Side-chain swaps in a minibinder for a DUF177 domain-containing protein

The target is a DUF177 domain-containing protein from a Deltaproteobacteria bacterium.

Target sequence: MGTLSIQLESVNESPRRFHLESDSDWWEQAREVLCESDVGLCAPFALELSGYRVGARLLFRGEALGAVDLRCGRCGESYTHEFREPIELLLEPSRSQSDAPKPGIELDAEDLSLGVYNGDELNFEPVLRDILALAWPMQPRCVQGCRGLCPVCGTNRNRTGCSCDVSEGSRPLAKLGRLLEESKRRGR

Starting binder sequence: SQYLIDRSRRAIRYAERELEKGNVEEAFETLRGAGQVLLRIPDREALRLHREAMEILYEIRRAYQ

This is the structural model for those sequences.
């Protein structure tokens, strides 16, 4: 509805701060676009913005903030993934229709997303969606060095070891060893 | 900012070539970087390229879900 919107008239030549929060309708649409059916929000996503106008141009700076519970792709454990994404936008008024008598006037195909505004309301829903799509991990990992699950017993190797014999299944580890040696030689 | 637009355009084309080779992760990360840069440029060409990058990125997400 309007939780990620700002009234144009509230943007002055002096910087003003805005706090916006997502609602459930937005999240349902965003989840569908992100192809995430099992993700739970810890809290609504927030936009913390400072905005002001310079003539007809609007400038916004700030951050998109949020946290979601994801499952690690290596060990399957749930973890909280935090988002803190910078926002820097310069919005220009759309070339809107006019009462001026000019043949062939066409409305621009509306660039309603990220760099153009029209009307009296600024809608940040598309901006937040794109920011999240860019930041959302393709391969979630609870920690960068996650060791994953033992392929034999399913033990979470980050917490405990196991005595499973993985020598036949350790070809990936041997490959990793070679990669590490190659990295050392090139890492000078 | 024309430099950044040109660099981002090349990044998008690189990502498309990497997709043709099956290098999905490389393409995705490249598109992510280009999309983030383009998002902050107040220019019509940058906006158009940003949309192009996002469309490819959303297609990658759909294919691997």
């Amino acid at each position: 509805m309007g939780t990620l919107s700002i009234q144009l008239e509230s943007v002055n030549e002096s910087p003003r701060r805005f706090h916006l929060e997502s609602d459930s309708d937005w999240w349902e649409q965003a989840r569908e676009v992100l192809c995430e059916s099992d993700v739970g929000l810890c809290a609504p996503f927030a936009l913390e913005l400072s905005g002001y106008r310079v003539g007809a141009r609007l400038l916004f700076r700030g951050e998109a903030l949020g946290a979601v519970d994801l499952r690690c792709g290596r060990c399957g454990e749930s973890y909280t993934h935090e988002f803190r994404e910078p926002i820097e936008l310069l919005l220009e008024p759309s070339r809107s229709q006019s009462d001026a008598p000019k043949p062939g006037i066409e409305l621009d195909a509306e660039d309603l997303s990220l760099g153009v505004y029209n009307g009296d309301e600024l809608n940040f829903e598309p901006v937040l969606r794109d920011i999240l799509a860019l930041a959302w991990p393709m391969q979630p990992r609870c920690v960068q060095g996650c060791r994953g699950l033992c392929p034999v017993c399913g033990t979470n190797r980050n917490r405990t070891g196991c005595s499973c014999d993985v020598s036949e299944g350790s070809r990936p580890l041997a490959k990793l060893g070679r990669l590490l040696e190659e990295s050392k030689r090139r890492g000078r | 900012s024309q430099y950044l637009i040109d660099r981002s355009r090349r990044a998008i084309r690189y990502a498309e070539r990497e997709l043709e080779k099956g290098n999905v992760e490389e393409a995705f990360e490249t598109l992510r970087g280009a999309g983030q840069v383009l998002l902050r440029i107040p220019d019509r060409e940058a906006l158009r390229l940003h949309r192009e990058a996002m469309e490819i990125l959303y297609e990658i997400r759909r294919a691997y879900q």

All structures and binding outcomes here are computer predictions, not measurements.

What happens when the starting binder, our first baseline, takes Tyr58Ser and Arg61Tyr? Both sit in its third helix. Tyr58 lies against the target's Val33 and Ala133 and hydrogen-bonds to Asp130, while Arg61 touches the target's Leu34 and Trp136 and bonds to the backbone of Ala133 and Trp136. Predicted binding is sharply reduced, and the swaps are dropped. The variant has no reliable placement on the target. Serine lacks tyrosine's reach and tyrosine lacks arginine's charge, so either swap could be responsible.

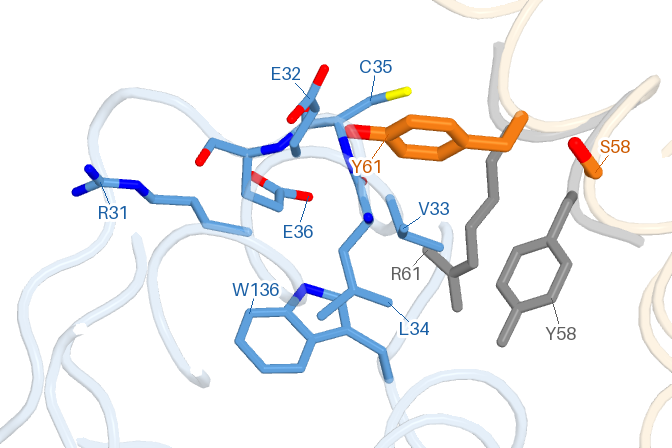
Arg61Tyr and Tyr58Ser laid onto the earlier pose near target Val33, Leu34 and Trp136, with old side chains gray, new ones orange and target residues blue. Throughout, dashed lines are the polar contacts of just the one model drawn; the text follows the consensus of the predictions, so the two can differ.

What does Ala27Ser do in the binder's second helix, where the alanine makes no consistent contact with the target? Predicted binding is essentially unchanged, and the baseline stays. Serine finds no steady partner either, so its hydroxyl probably has little to offer the interface.

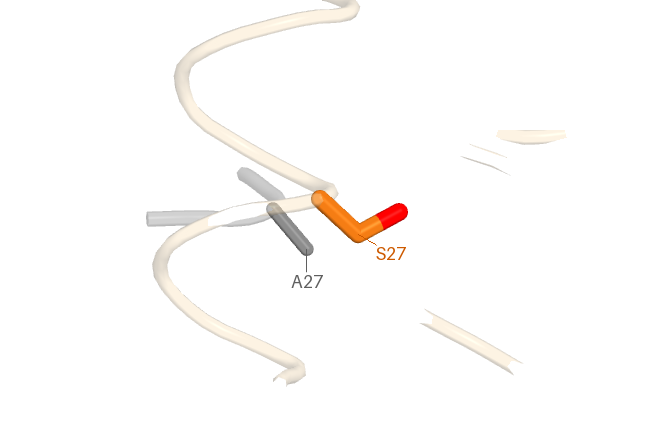
Ala27Ser, with no target residue near enough to be drawn.

How do Phe28Tyr and Leu57Ile fare together? Phe28, in the second helix, rests on the target's Met138, and Leu57, in the third, on its Ala133. Predicted binding is improved, and this becomes the baseline. Tyr28 stays on Met138, while Ile57 only grazes the target's Leu134. Binder Tyr58 now reaches target Arg129, binder Arg61 moves its backbone bonding to target Leu34, and binder Arg32 stops packing against Leu134. This mix of gains and losses offers no clear explanation, and neither swap can be credited alone.

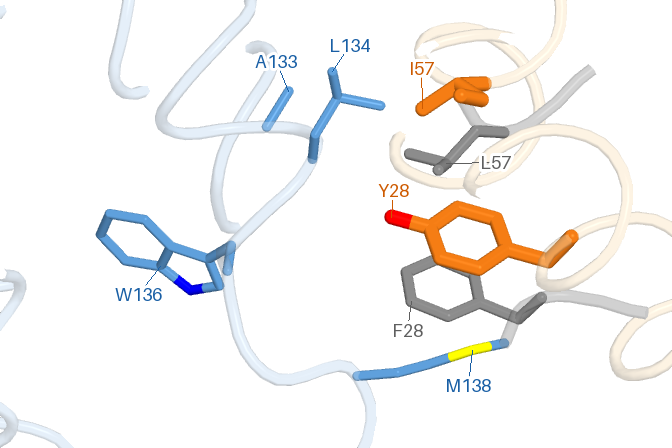
Phe28Tyr and Leu57Ile with target Ala133, Leu134, Trp136 and Met138.

What follows from Arg51Gln with Tyr58Arg, both in the third helix? Arg51 forms a salt bridge with the target's Glu110, and Tyr58 lies against target Val33, Arg129 and Ala133, hydrogen-bonding to Arg129 and Asp130. The variant scores far below the baseline and is set aside. Gln51 trades the salt bridge for a hydrogen bond to target Ser113, and Arg58 retains only Val33. A flexible, positive side chain may be a poor substitute for a ring beside the target's own Arg129, though the lost salt bridge could matter too.

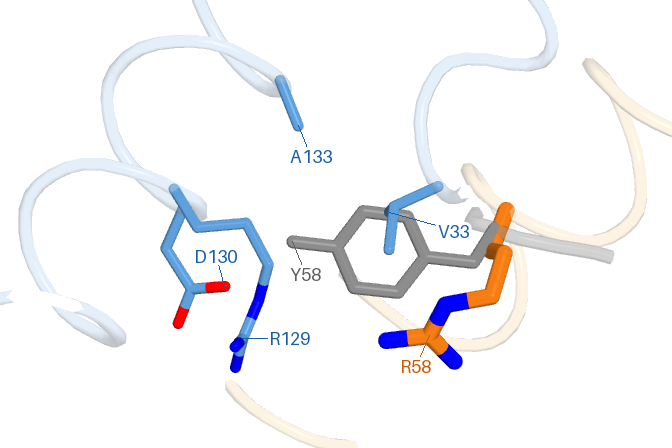
Tyr58Arg with target Val33, Arg129, Asp130 and Ala133.

What is the effect of Pro42Ile, in the loop between the second and third helices, where proline just brushes the target's Leu90? The swap is expected to reduce affinity and is not kept. Ile42 does settle against Leu90, but the binder shifts on the target. Proline restricts the backbone, and holding the loop's shape may be worth more than added hydrophobic contact.

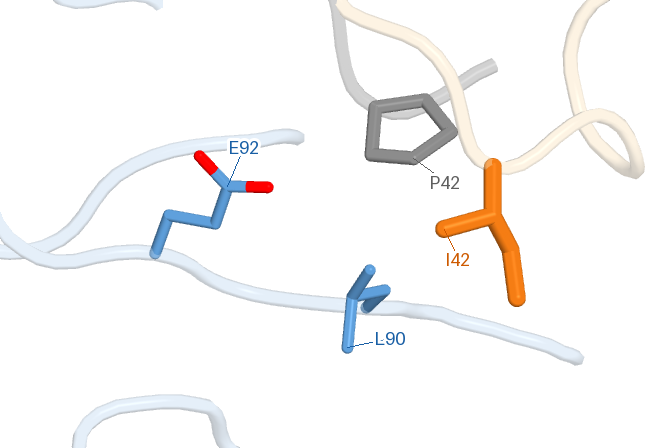
Pro42Ile with target Leu90 and Glu92.

Where do Gln36Tyr and Arg61Lys leave the design? Gln36, in the second helix, leans on the target's Leu134, and Arg61 touches target Leu34 and bonds to its backbone. The variant scores about level with the baseline, which stands. Tyr36 keeps Leu134 and adds a hydrogen bond to target Glu85. Lys61 lies against Leu34 and Ala133 without the backbone bond. The swaps may both be mild, or a gain may cancel a loss.

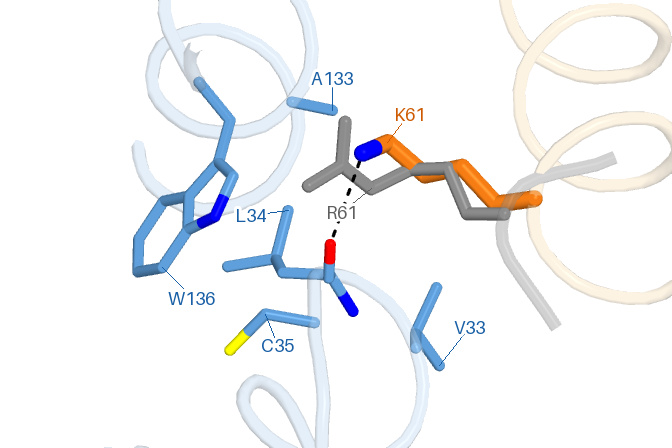
Arg61Lys with target Val33, Leu34, Cys35, Ala133 and Trp136.

What about Pro42Met with Arg61Phe, replacing the loop proline that skims target Leu90 and the arginine bonded to target Leu34? Predicted binding is reduced, so neither is carried forward. Met42 spreads over the target's Arg61, Glu88 and Leu90, Phe61 lies against Leu34 and Ala133, and binder Tyr28 gains hydrogen bonds to the target's backbone. A richer set of contacts evidently need not make a better design. Losing proline may again be costly, although binder position 61 has also lost its charge and hydrogen bond.

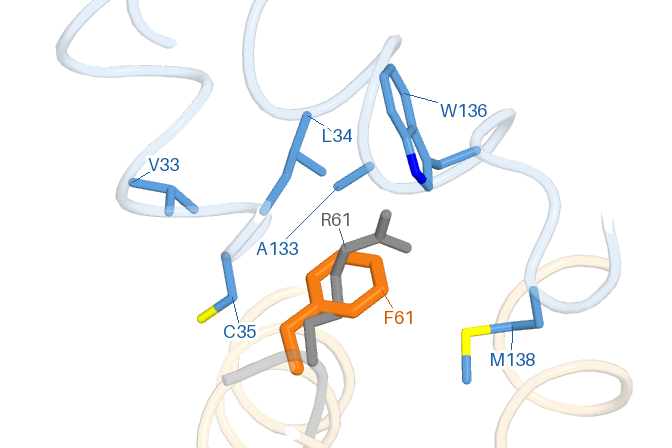
Arg61Phe with target Leu34, Ala133, Trp136 and Met138.

How does the binder respond to Pro42Leu and Tyr58Asn? The proline has its light contact with target Leu90, and the tyrosine spans target Val33, Arg129, Asp130 and Ala133. A large drop in affinity is predicted, and the baseline is retained. No dependable bound arrangement emerges. Asparagine can hydrogen-bond but is probably too short to do the tyrosine's work, and the altered loop may add to the damage.

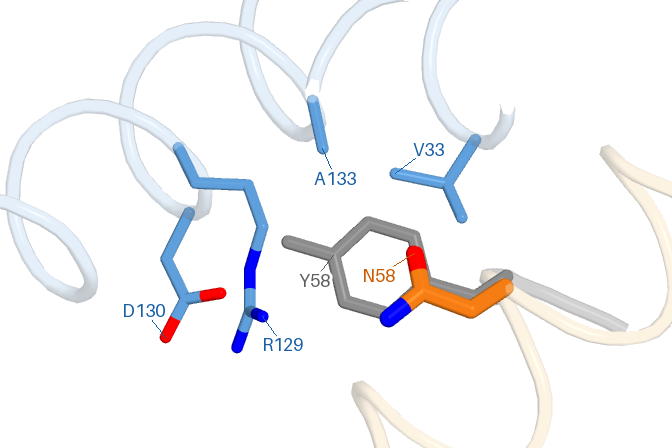
Tyr58Asn laid onto the earlier pose, with target Val33, Arg129, Asp130 and Ala133.

What comes of pairing Gln36Tyr with Tyr58Gln? Gln36 rests on target Leu134, while Tyr58 combines its packing with hydrogen bonds to target Arg129 and Asp130. This step scores far below the baseline and is discarded. The binder moves, and Gln58 merely grazes the target's Glu32, Val33 and Cys35. Tyr36 makes the same contacts as when it accompanied Lys61 without a net penalty, so the missing ring at 58 is the likelier cause.

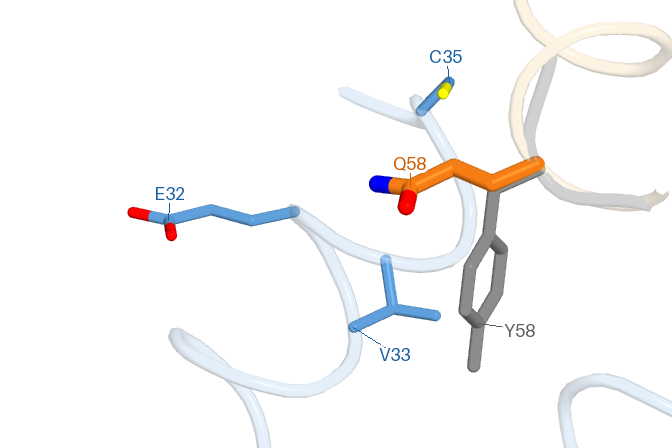
Tyr58Gln, with the old binder laid onto the new pose beside target Glu32, Val33 and Cys35.

Does Arg62Ile make a difference near the end of the third helix, where the arginine has no lasting target contact? Predicted binding stays about the same, and so does the baseline. Ile62 makes only glancing contact with target Cys35, presumably too little to matter.

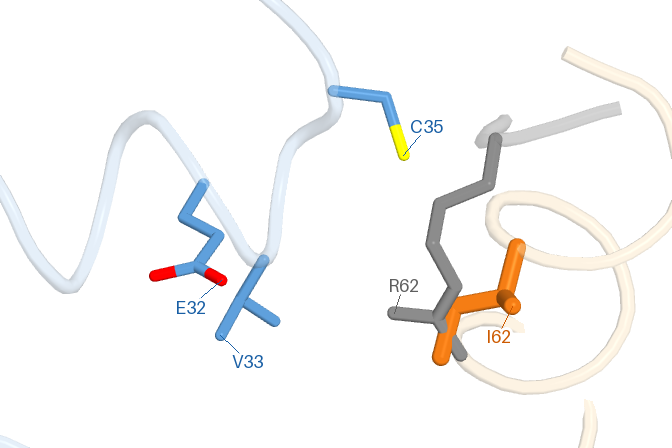
Arg62Ile with target Glu32, Val33 and Cys35.

What do Glu25Val and Leu47Gln do together? Glu25, in the second helix, hydrogen-bonds to the target's Gln139, and Leu47, early in the third, lightly touches target Ser113 and Gly115. The pair is expected to enhance affinity and becomes the new baseline. Val25 has no steady contact, and Gln47 only skims target Ser113, Leu114 and Gly115. These contacts do not account for the gain, and the two swaps cannot be separated.

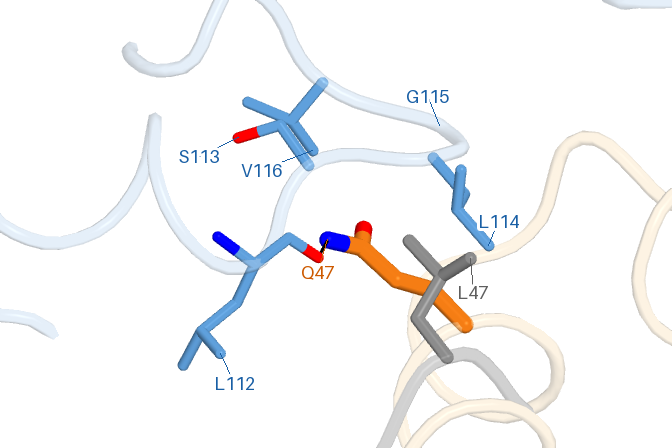
Leu47Gln with the target stretch from Leu112 to Val116.

How does Gln36Arg fare by itself, at the position that leans on target Leu134? It scores above the baseline and replaces it. Arg36 keeps Leu134 and forms a salt bridge with the target's Glu85. The binder also shifts: its Glu29 meets target Pro137 and the backbone of Met138, and its Arg32 reaches target Trp136, while Tyr58 lets go of Val33 and Arg129. Arginine probably suits this spot because its long stem can cover a leucine while its charged tip reaches a glutamate, though the repositioning may contribute as well.

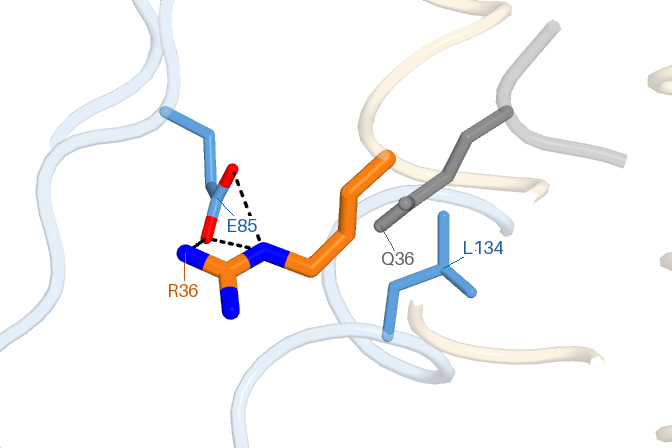
Gln36Arg with target Glu85 and Leu134.

What results from Tyr28Thr with Gln47Leu? In the current pose, Tyr28 lies on target Met138 and bonds to the backbone of Ala133, while Gln47 lies on target Leu90 and bonds to its backbone. Predicted binding is greatly reduced, and the swaps are rejected. Thr28 still touches Met138, but both backbone bonds vanish, Leu47 moves to target Leu114 and the pose changes. The recently gained contacts of binder Glu29 go too. The ring at 28, the amide at 47 or both may help hold the baseline's pose.

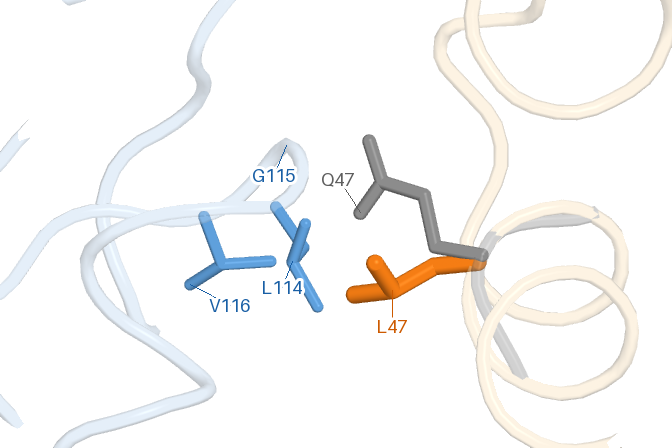
Gln47Leu, with the old binder laid onto the new pose beside target Leu114, Gly115 and Val116.

What does Tyr58Asp do on its own, with the tyrosine now against target Leu34 and Ala133 and still bonded to Asp130? It is expected to reduce affinity severely and is not adopted. The binder no longer has a convincing placement. Aspartate removes the ring and puts a negative charge near the target's Asp130, which likely repels it. This lone swap shows that position 58 matters, in line with the large losses in every paired step that replaced it.

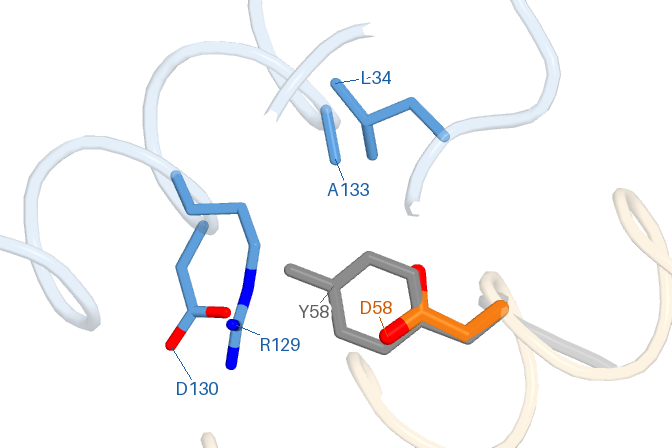
Tyr58Asp laid onto the earlier pose, with target Leu34, Arg129, Asp130 and Ala133.

What is the outcome of Tyr28Phe, given that the tyrosine rests on target Met138 and bonds to the backbone of Ala133? Predicted binding is about unchanged, so the baseline keeps tyrosine. Phe28 stays on Met138 without the hydrogen bond. The hydroxyl therefore seems dispensable, and its loss is unlikely to explain the large drop with Tyr28Thr and Gln47Leu.

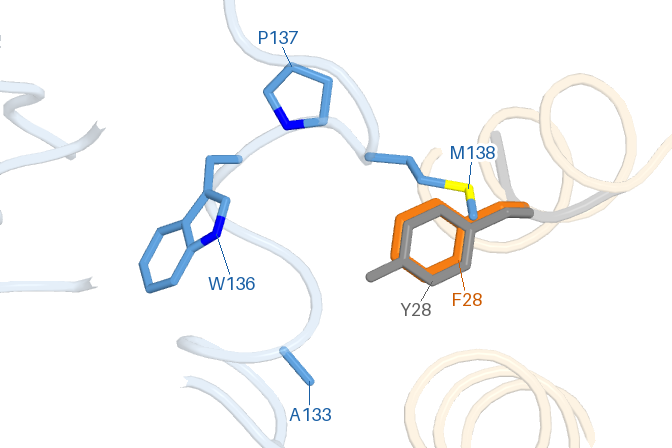
Tyr28Phe with target Ala133, Trp136, Pro137 and Met138.

The best design overall carries Glu25Val, Phe28Tyr, Gln36Arg, Leu47Gln and Leu57Ile. It scores far above the starting binder, and its interface is predicted with confidence.

Final binder sequence: SQYLIDRSRRAIRYAERELEKGNVVEAYETLRGAGRVLLRIPDREAQRLHREAMEIIYEIRRAYQ

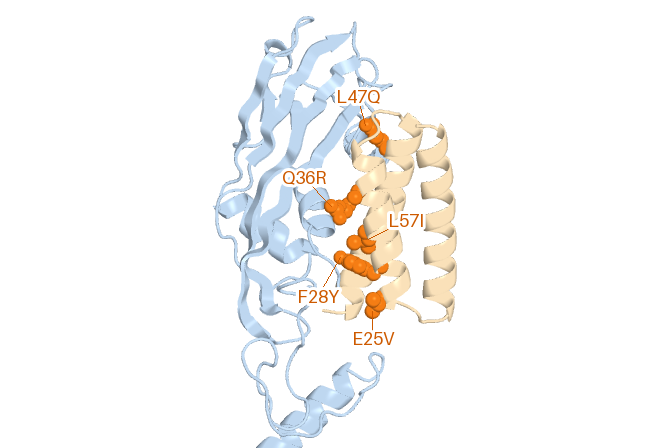
The final complex, with the target pale blue, the binder pale orange and side chains that differ from the start as orange spheres.

The predictions favor a binder whose second and third helices cover the target from Asp130 to Met138. The clearest preference is for tyrosine at binder position 58, packing against target Leu34 and Ala133 and bonding to Asp130. Arginine is favored at 36, where it spans target Leu134 and Glu85. At 28, either tyrosine or phenylalanine serves against target Met138. Proline at 42 beside the target's Glu88 and Leu89, glutamine at 47 by its Leu90, and arginine or perhaps lysine at 61 by its Leu34 are also favored, though the evidence for 47 and 61 comes from paired swaps.

In the final model, binder Glu29, Arg32, Leu39, His50 and Met54 add packing and Arg51 forms a salt bridge with target Asp130, but none was varied alone. The swaps at 27 and 62 make little predicted difference. The predictions argue against small, flexible or charged replacements for Tyr58, against trading Pro42 for a larger hydrophobic residue, and against giving up the ring at 28 and the amide at 47 together.